Substitutions in a nanobody against a helix-turn-helix protein

The surface covered by the binder is a patch of helices and connecting loops on a helix-turn-helix domain protein from Spirochaetales, where aromatic and aliphatic side chains lie among charged ones. The binder is a nanobody (VHH) of 122 residues that meets this patch with its three complementarity-determining loops, CDR1 to CDR3. All structures and binding outcomes described here are computed, not measured.

Target sequence: MSSVDIRKIFGENVKYYRKKSGMSQEQFAEKLEISPNHLSVIETGGKFVTYKLLERIVAAFDVMPAALFFTPGTASFDDTLQNKINSIIKEELETATLEISKRLAKL

Starting nanobody sequence: QVQLQESGGGLVQAGGSLRLSCAVSGSTVRLIRYDWYRQAPGKQRELVASLMGKSITNYADSVKGRFTITRDNAKNTVYLQMNSLKPEDTAVYYCHAEPDRAFSGYGEYDYWGQGTQVTVSS

Computed backbone of the complex, before any changes:
């Protein structure tokens, strides 16, 4: 039985988005109004967050909350192929939708 | 498919100002970060400014205090305001965007515009 460590998943995503933003832990901790040590513990999965702090993190990055629970590395060759298939389906549906719209505009 | 289209380049005298625009159109892929890069003749492309989220910005030291990146969500357009221009700012400027890895499925692709020339005469 494997266990999901929500704090570790969350912390890794917070770290990912912070690094993508170019901020240091000190800079981001200041923005969140917490200590740098508190942020460090969150990023390593040692501590979770209150819902209010979660909302501040979401607002700071302007991400959907679900992004903070994304599990990288679950993509596989099969996931990649499925994503390609879904993209093709989406393009075909968009093409059909456009064609339907053109035909309706002629009524 | 996300498309980025730059505009607003041109010839300007040293000390002048320009505002570049990058219109974002196409796919519903969620974008997380917007950048301006520039490439002068004979030099490598360099990051000039970045914007993540609503207000997280970074600037190259050479442009800090003179350039400002902003985004107008209603127009789906990213801007680079360039003030106090110098001949050293002469380059092709490129708009660049990164998708949010959580929602892209194919989020390994970066999106680039075709570039707009900025020429600053002395």
């Amino acid at each position: 039985m494997s266990s999901v460590d929500i704090r570790k998943i969350f912390g890794e995503n917070v770290k990912y988005y912070r690094k993508k933003s170019g901020m240091s832990q000190e800079q981001f901790a200041e923005k969140l109004e917490i200590s740098p040590n508190h942020l460090s513990v969150i990023e390593t999965g040692g501590k979770f967050v209150t819902y209010k702090l979660l909302e501040r993190i979401v607002a700071a990055f302007d991400v959907m909350p679900a992004a903070l629970f994304f599990t990288p590395g679950t993509a596989s060759f099969d996931d990649t192929l499925q994503n390609k298939i879904n993209s093709i389906i989406k393009e075909e549906l968009e093409t059909a939708t456009l064609e339907i719209s053109k035909r309706l505009a002629k009524l | 498919q996300v498309q980025l289209q730059e505009s607003g380049g041109g010839l300007v005298q040293a000390g002048g100002s320009l505002r570049l625009s990058c219109a974002v159109s196409g796919s519903t892929v969620r974008l997380i970060r917007y950048d301006w890069y520039r490439q002068a003749p004979g030099k490598q492309r360099e990051l000039v400014a970045s914007l993540m989220g609503k207000s997280i910005t970074n600037y190259a030291d050479s442009v800090k205090g003179r350039f400002t990146i902003t985004r107008d969500n209603a127009k789906n357009t990213v801007y680079l305001q360039m003030n106090s221009l110098k001949p050293e700012d002469t380059a092709v400027y490129y708009c660049h965007a990164e998708p949010d890895r959580a929602f892209s499925g194919y989020g390994e692709y970066d999106y680039w515009g075709q570039g707009t020339q900025v020429t600053v005469s002395s």

Residues are numbered sequentially along each chain, without an antibody numbering scheme. Each trial makes substitutions in the running best, which is initially the starting nanobody.

1. The I32V, G53Y, A102L variant is set against the running best, and its predicted binding is far inferior. Ile32 in CDR1 rests against the target's Tyr17 and Val63, Gly53 in CDR2 skims its Ala60, Phe61 and Asp62, and Ala102 in CDR3 meets its Ala67 and Phe70. The variant cannot be placed reliably on the target. Shortening one side chain may cost contact, while enlarging the other two may cause crowding. The starting design is retained.

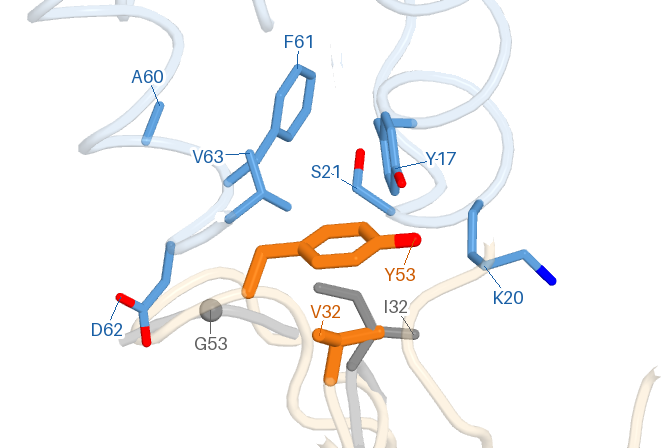
G53Y and I32V overlaid on the earlier pose near target Tyr17, Phe61, Asp62 and Val63, with old side chains gray, new ones orange and target residues blue. Here and below, any dashes link polar atoms that lie close in one sampled model; the text counts only contacts that most of the models share.

2. The variant assessed next carries G53A and Y106H, and its predicted binding is weaker than that of the running best. Tyr106 in CDR3 only grazes the target's Ile85, so it has little direct contact to lose. Even a methyl group at position 53 might crowd the target or strain the loop, but no dependable pose emerges to test this idea. Neither substitution is kept.

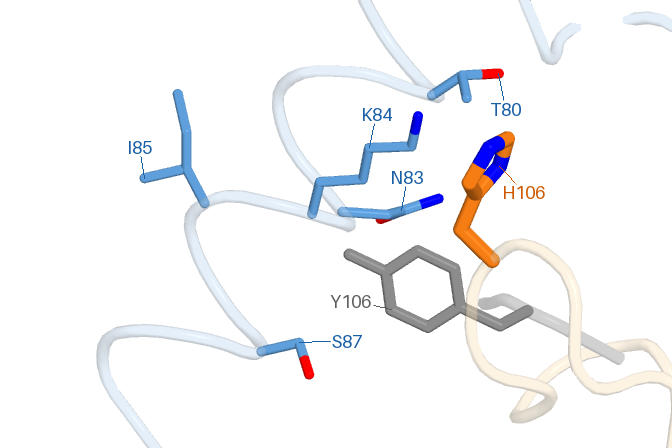
Y106H overlaid on the earlier pose near target Asn83, Lys84 and Ile85.

3. The binder is altered by I32R and G105A, and its modelled grip is greatly loosened. Gly105 in CDR3 has no lasting contact in the starting complex, whereas position 32 faces the target's Tyr17 and Val63. A long, charged arginine is plausibly a poor match for that largely nonpolar spot, although the variant's placement is uncertain. Both are discarded.

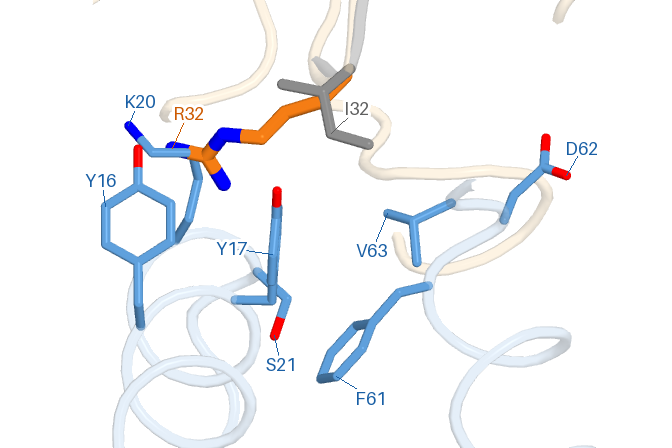
I32R overlaid on the earlier pose near target Tyr17, Lys20 and Val63.

4. There is reason to expect that I56L leaves binding about as strong as before. Ile56 in CDR2 lies against the target's Ser21 and Met23. Leucine keeps both contacts and also reaches Lys31 and Phe61. The two side chains are equal in size and similarly hydrophobic, which probably makes them interchangeable here despite the added contacts. Isoleucine stays.

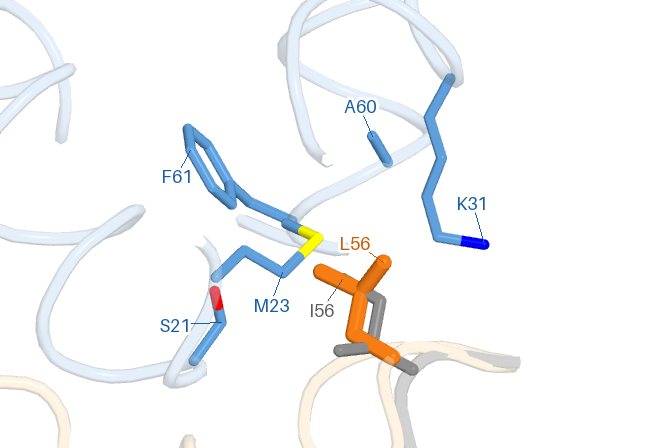
I56L beside target Ser21, Met23, Lys31 and Phe61.

5. The I56H, R101N variant is predicted to lose much of its affinity. Arg101 in CDR3 hydrogen-bonds to the target's Asn13 and lies along its Tyr16 and Phe70. Asparagine is probably too short to do both jobs, and histidine brings a polar ring to the target's Met23. With no trustworthy pose, the two effects cannot be separated. The variant is dropped.

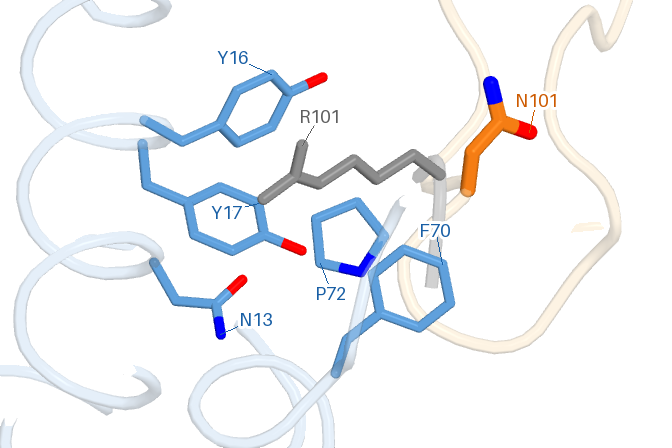
R101N overlaid on the earlier pose near target Asn13, Tyr16 and Phe70.

6. Introducing R101M sharply lowers the predicted affinity. Methionine is long and flexible enough that it might still lie against the target's Tyr16 and Phe70, yet the variant has no well-defined position. This single substitution suggests that arginine's guanidinium group matters, since it can donate the hydrogen bond to Asn13 and interact favorably with aromatic rings. Arg101 is retained.

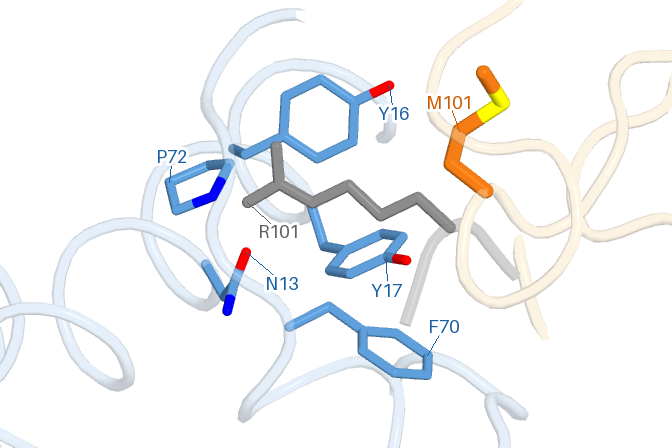
R101M beside target Asn13, Tyr16 and Phe70.

7. Set against the running best, the M52V, N58L, Y106H variant shows far inferior computed binding. Met52 in CDR2 sits among the target's Tyr17, Lys20, Ser21 and Phe61, and nearby Asn58 hydrogen-bonds to the backbone of Ser21. Valine would probably underfill the first site, and a leucine side chain cannot make the hydrogen bond. No reliable complex is obtained, and all three are set aside.

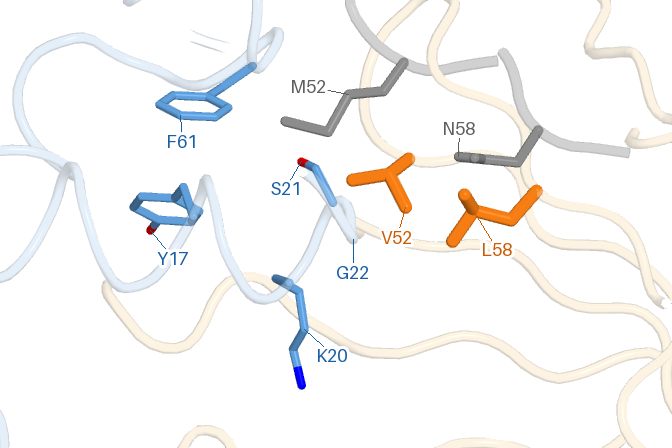
M52V and N58L beside target Tyr17, Lys20, Ser21 and Phe61.

8. For the M52Q, I56Y, R101Y variant, predicted binding is much weaker than that of the running best. Glutamine brings a polar amide to the target's Tyr17 and Phe61, one tyrosine adds bulk by its Met23, and the other removes the arginine that bonds to its Asn13. The pose is unresolved, and losing Arg101 could be explanation enough. None is carried forward.

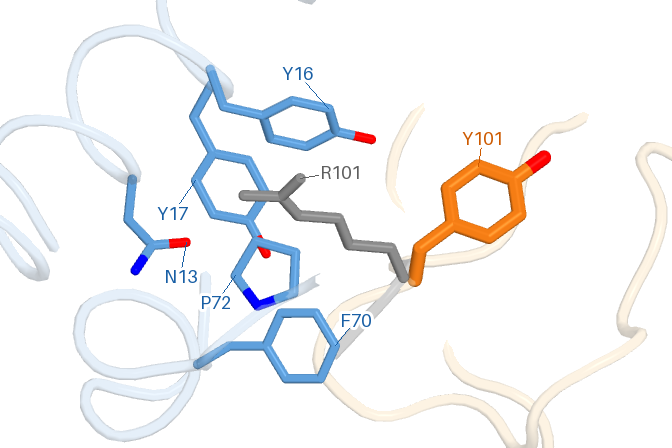
R101Y overlaid on the earlier pose near target Asn13, Tyr16 and Phe70.

9. The binder is altered by S55D, and its predicted grip is thereby tightened. Ser55 in CDR2 only brushes the target's Lys31, whereas aspartate forms a salt bridge with it. The gain probably comes from placing a negative charge within reach of the lysine's positive one. This variant becomes the running best.

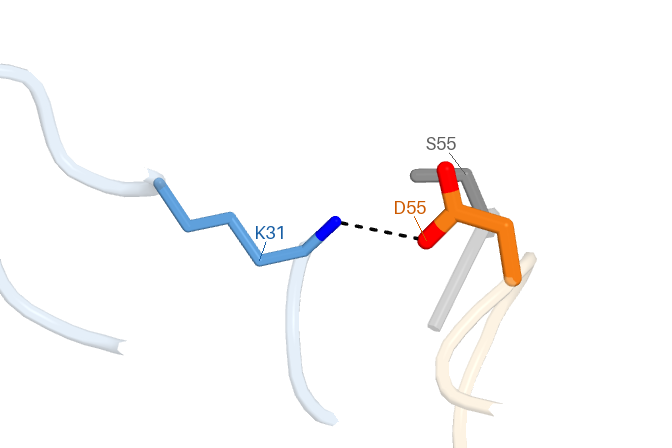
S55D beside target Lys31.

10. M52W together with I56N is expected to make binding much weaker. In the running best, Ile56 touches the target's Ser21, Met23, Lys31 and Phe61, and a small polar asparagine would cover these less well. Tryptophan may be too large for the space Met52 occupies between the target's Tyr17 and Phe61. The variant finds no convincing orientation and is not kept.

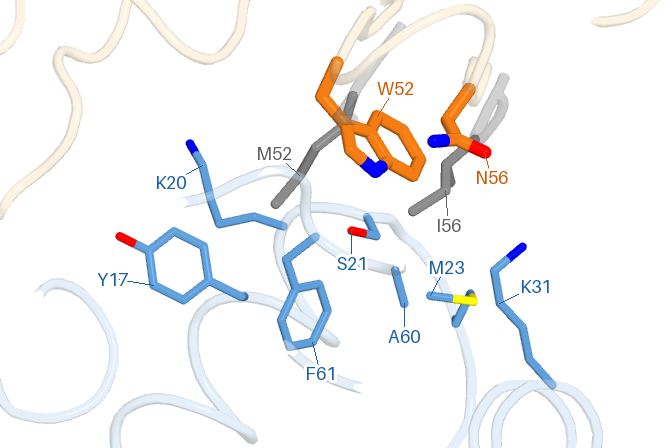
M52W and I56N beside target Tyr17, Ser21, Met23 and Phe61.

11. The R30V, G53V, I56Q variant is predicted to suffer a large loss of affinity. Arg30 in CDR1 hydrogen-bonds to the backbone of the target's Asp62 and leans on its Met64, a reach that valine lacks. The other substitutions put a branched side chain in place of Gly53 and a polar one in place of Ile56. Any of these could contribute, and the pose is too uncertain to say which. The running best stands.

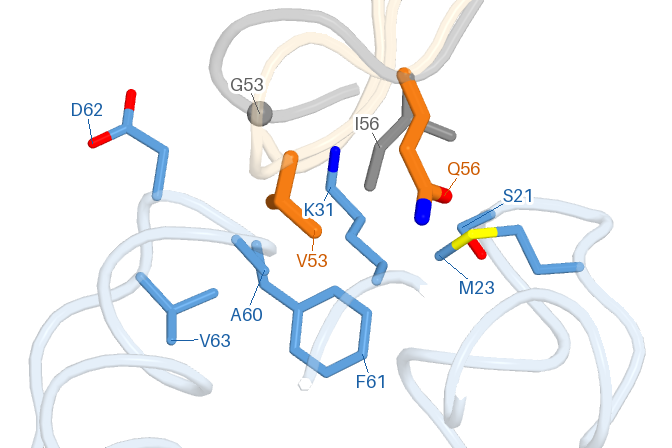
I56Q and G53V overlaid on the earlier pose near target Ser21, Met23, Phe61 and Asp62.

12. Introducing D55E, I56V and Y106L greatly lowers the computed affinity. Glutamate keeps the charge that pairs with the target's Lys31 but extends it by one carbon, while valine withdraws a carbon from the contact around its Met23. Tyr106 has no persistent partner. The earlier contacts do not readily explain so large a loss, and no reliable new pose is available. All three are dropped.

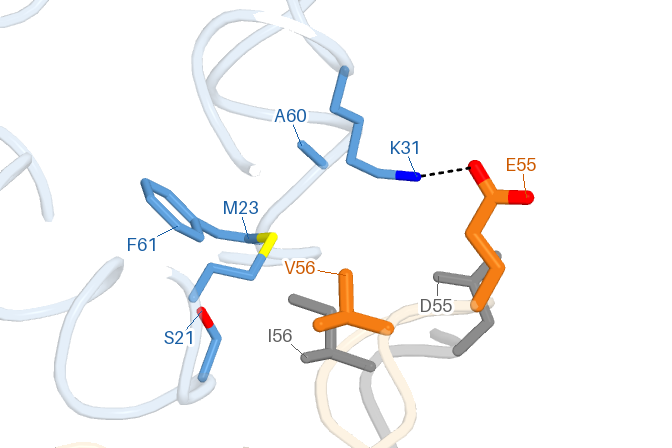
I56V and D55E beside target Ser21, Met23 and Lys31.

13. The R30K, M52F variant is compared with the running best, and its predicted binding is superior. Lys30 keeps the hydrogen bond to the backbone of the target's Asp62 but gives up Met64. Phe52 meets the same target residues as methionine did, Tyr17, Lys20, Ser21 and Phe61, and its flat ring may fit this partly aromatic site more snugly. Elsewhere, the binder's Lys54 settles against Asp62, its Ala102 gains contact and a backbone hydrogen bond with the target's Phe77, and its Ile32 leaves Tyr17. Neither substitution can be credited alone, and both enter the running best.

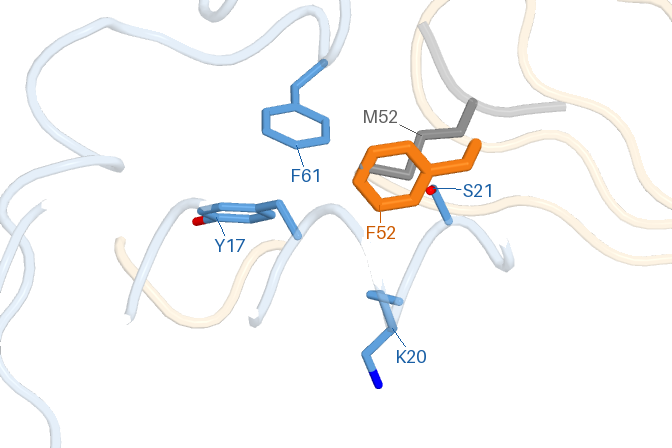
M52F beside target Tyr17, Lys20, Ser21 and Phe61.

14. The variant assessed here carries T28S, R33K and G105P, and its predicted binding is stronger than that of the running best. Position 28 in CDR1 has no stable contact before or after. Arg33, in the same loop, hydrogen-bonds to the backbone of the target's Lys20, whereas Lys33 simply rests against that residue. Gly105 by now has a backbone hydrogen bond to the target's Ser76, which proline loses. These contacts do not explain the gain, though proline might stiffen CDR3 in a useful shape. All three are carried forward.

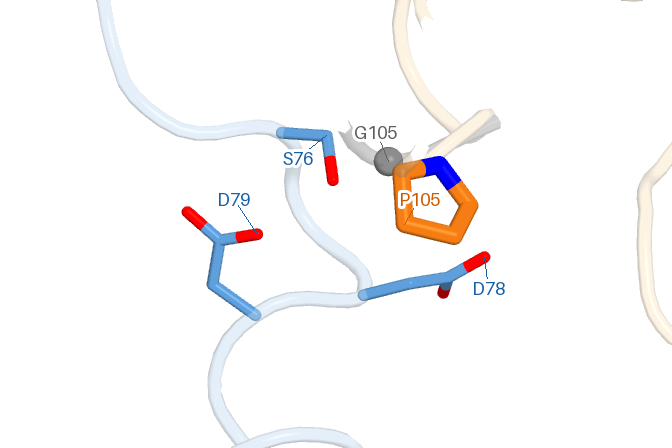
G105P near target Ser76, Asp78 and Asp79.

15. When the binder is altered by G53H, R101Y and P105H, its modelled grip is severely loosened. Histidine adds a ring where Gly53 skirts the target's Phe61 and Asp62, and Pro105, which has no regular partner, gives way to a more flexible residue. Tyrosine again removes the arginine that spans the target's Asn13, Tyr16 and Phe70, a likely cause given trial 6. The variant lacks a credible pose and is discarded.

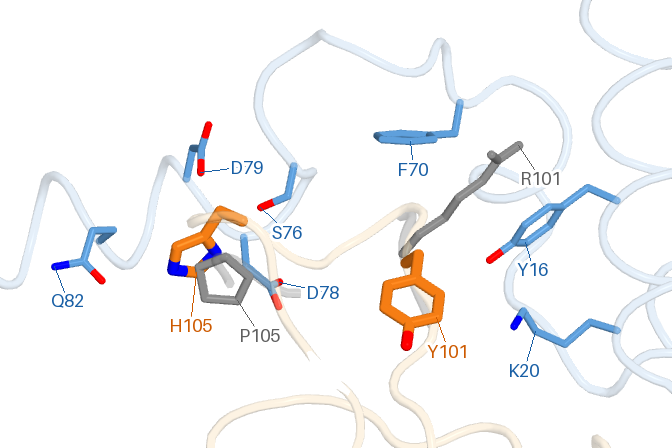
R101Y and P105H overlaid on the earlier pose near target Tyr16, Phe70, Ser76 and Asp78.

16. There is reason to expect that I32L, G53A and F103D make binding far weaker. Ile32 now only grazes the target's Phe61, Asp62 and Val63, but Phe103 in CDR3 covers its Met64 and Ala67. Aspartate would put a charge against that nonpolar surface, and alanine again replaces Gly53. The variant cannot be positioned with confidence, so these explanations remain inferences. None is kept.

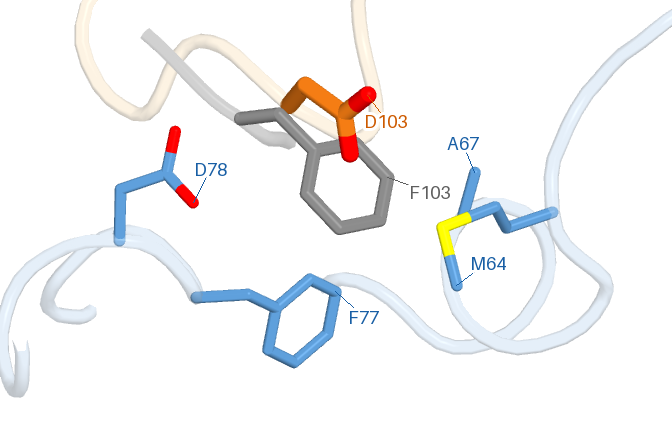
F103D overlaid on the earlier pose near target Met64, Ala67 and Phe77.

17. The V29I, I32L, F103L variant is predicted to lose affinity. Position 29 in CDR1 makes no lasting contact with either side chain. Leu32 lies against the target's Tyr17 and Val63, while Leu103 keeps its Met64 but no longer reaches its Ala67. The reduced coverage at position 103 may outweigh any benefit at position 32, though neither is tested alone. The running best is unchanged.

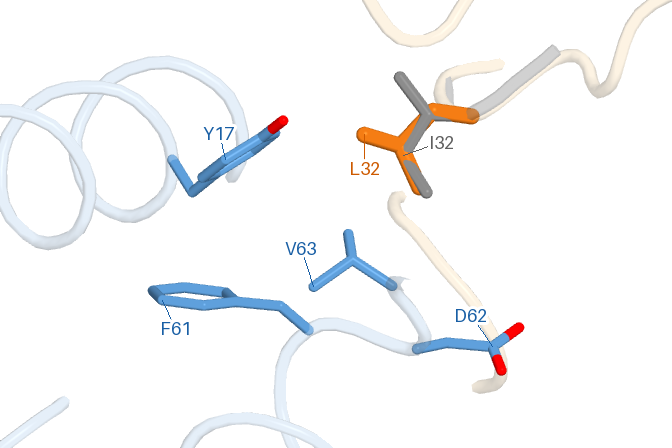
I32L near target Tyr17, Phe61, Asp62 and Val63, with the old binder overlaid on the new pose.

The best design overall is that of trial 14, which carries T28S, R30K, R33K, M52F, S55D and G105P. Its predicted binding is far better than that of the starting nanobody, and its interface is modelled with moderate confidence.

Final nanobody sequence: QVQLQESGGGLVQAGGSLRLSCAVSGSSVKLIKYDWYRQAPGKQRELVASLFGKDITNYADSVKGRFTITRDNAKNTVYLQMNSLKPEDTAVYYCHAEPDRAFSPYGEYDYWGQGTQVTVSS

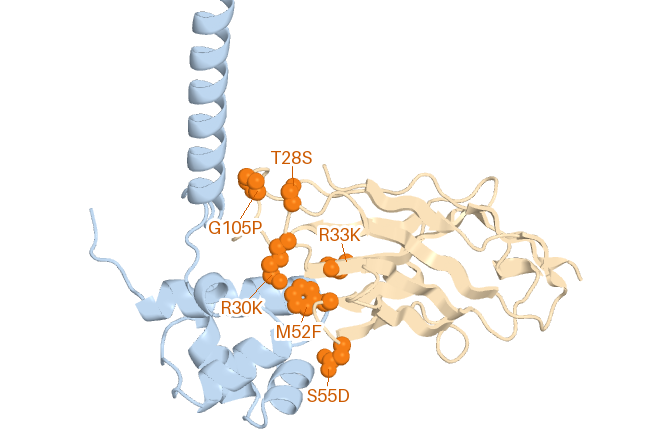
The whole final complex, with the target pale blue, the binder pale orange and side chains that differ from the start shown as orange spheres.

Against this target, the predictions favor an interface carried mainly by CDR2 and CDR3. In CDR2, they favor phenylalanine at position 52, among the target's Tyr17, Lys20, Ser21 and Phe61, and isoleucine or leucine at 56, beside its Met23. The binder's Asn58 bonds to the backbone of Ser21, and its Lys54 lies against Asp62. Aspartate at 55 improves predicted binding on its own, although its salt bridge to the target's Lys31 is not among the final model's contacts. CDR1 contributes Lys33, resting against the target's Lys20.

In CDR3, the clearest preference is for arginine at 101, which joins a hydrogen bond to the target's Asn13 with contact along its Tyr16 and Phe70. The binder's Ala102 and Phe103 cover the nonpolar stretch formed by the target's Met64, Ala67 and Phe70. Its acidic Glu98, Asp100 and Glu108 pair with the target's Lys20, Tyr17 and Tyr16, respectively, though none of the three is varied.

The predictions argue against replacing Arg101. They also disfavor any of the tested side chains in place of Gly53, polar or bulky residues at 56, valine, glutamine or tryptophan at 52, arginine at 32, and a smaller or charged residue at 103. These latter cautions are less certain, because each rests on variants with several substitutions.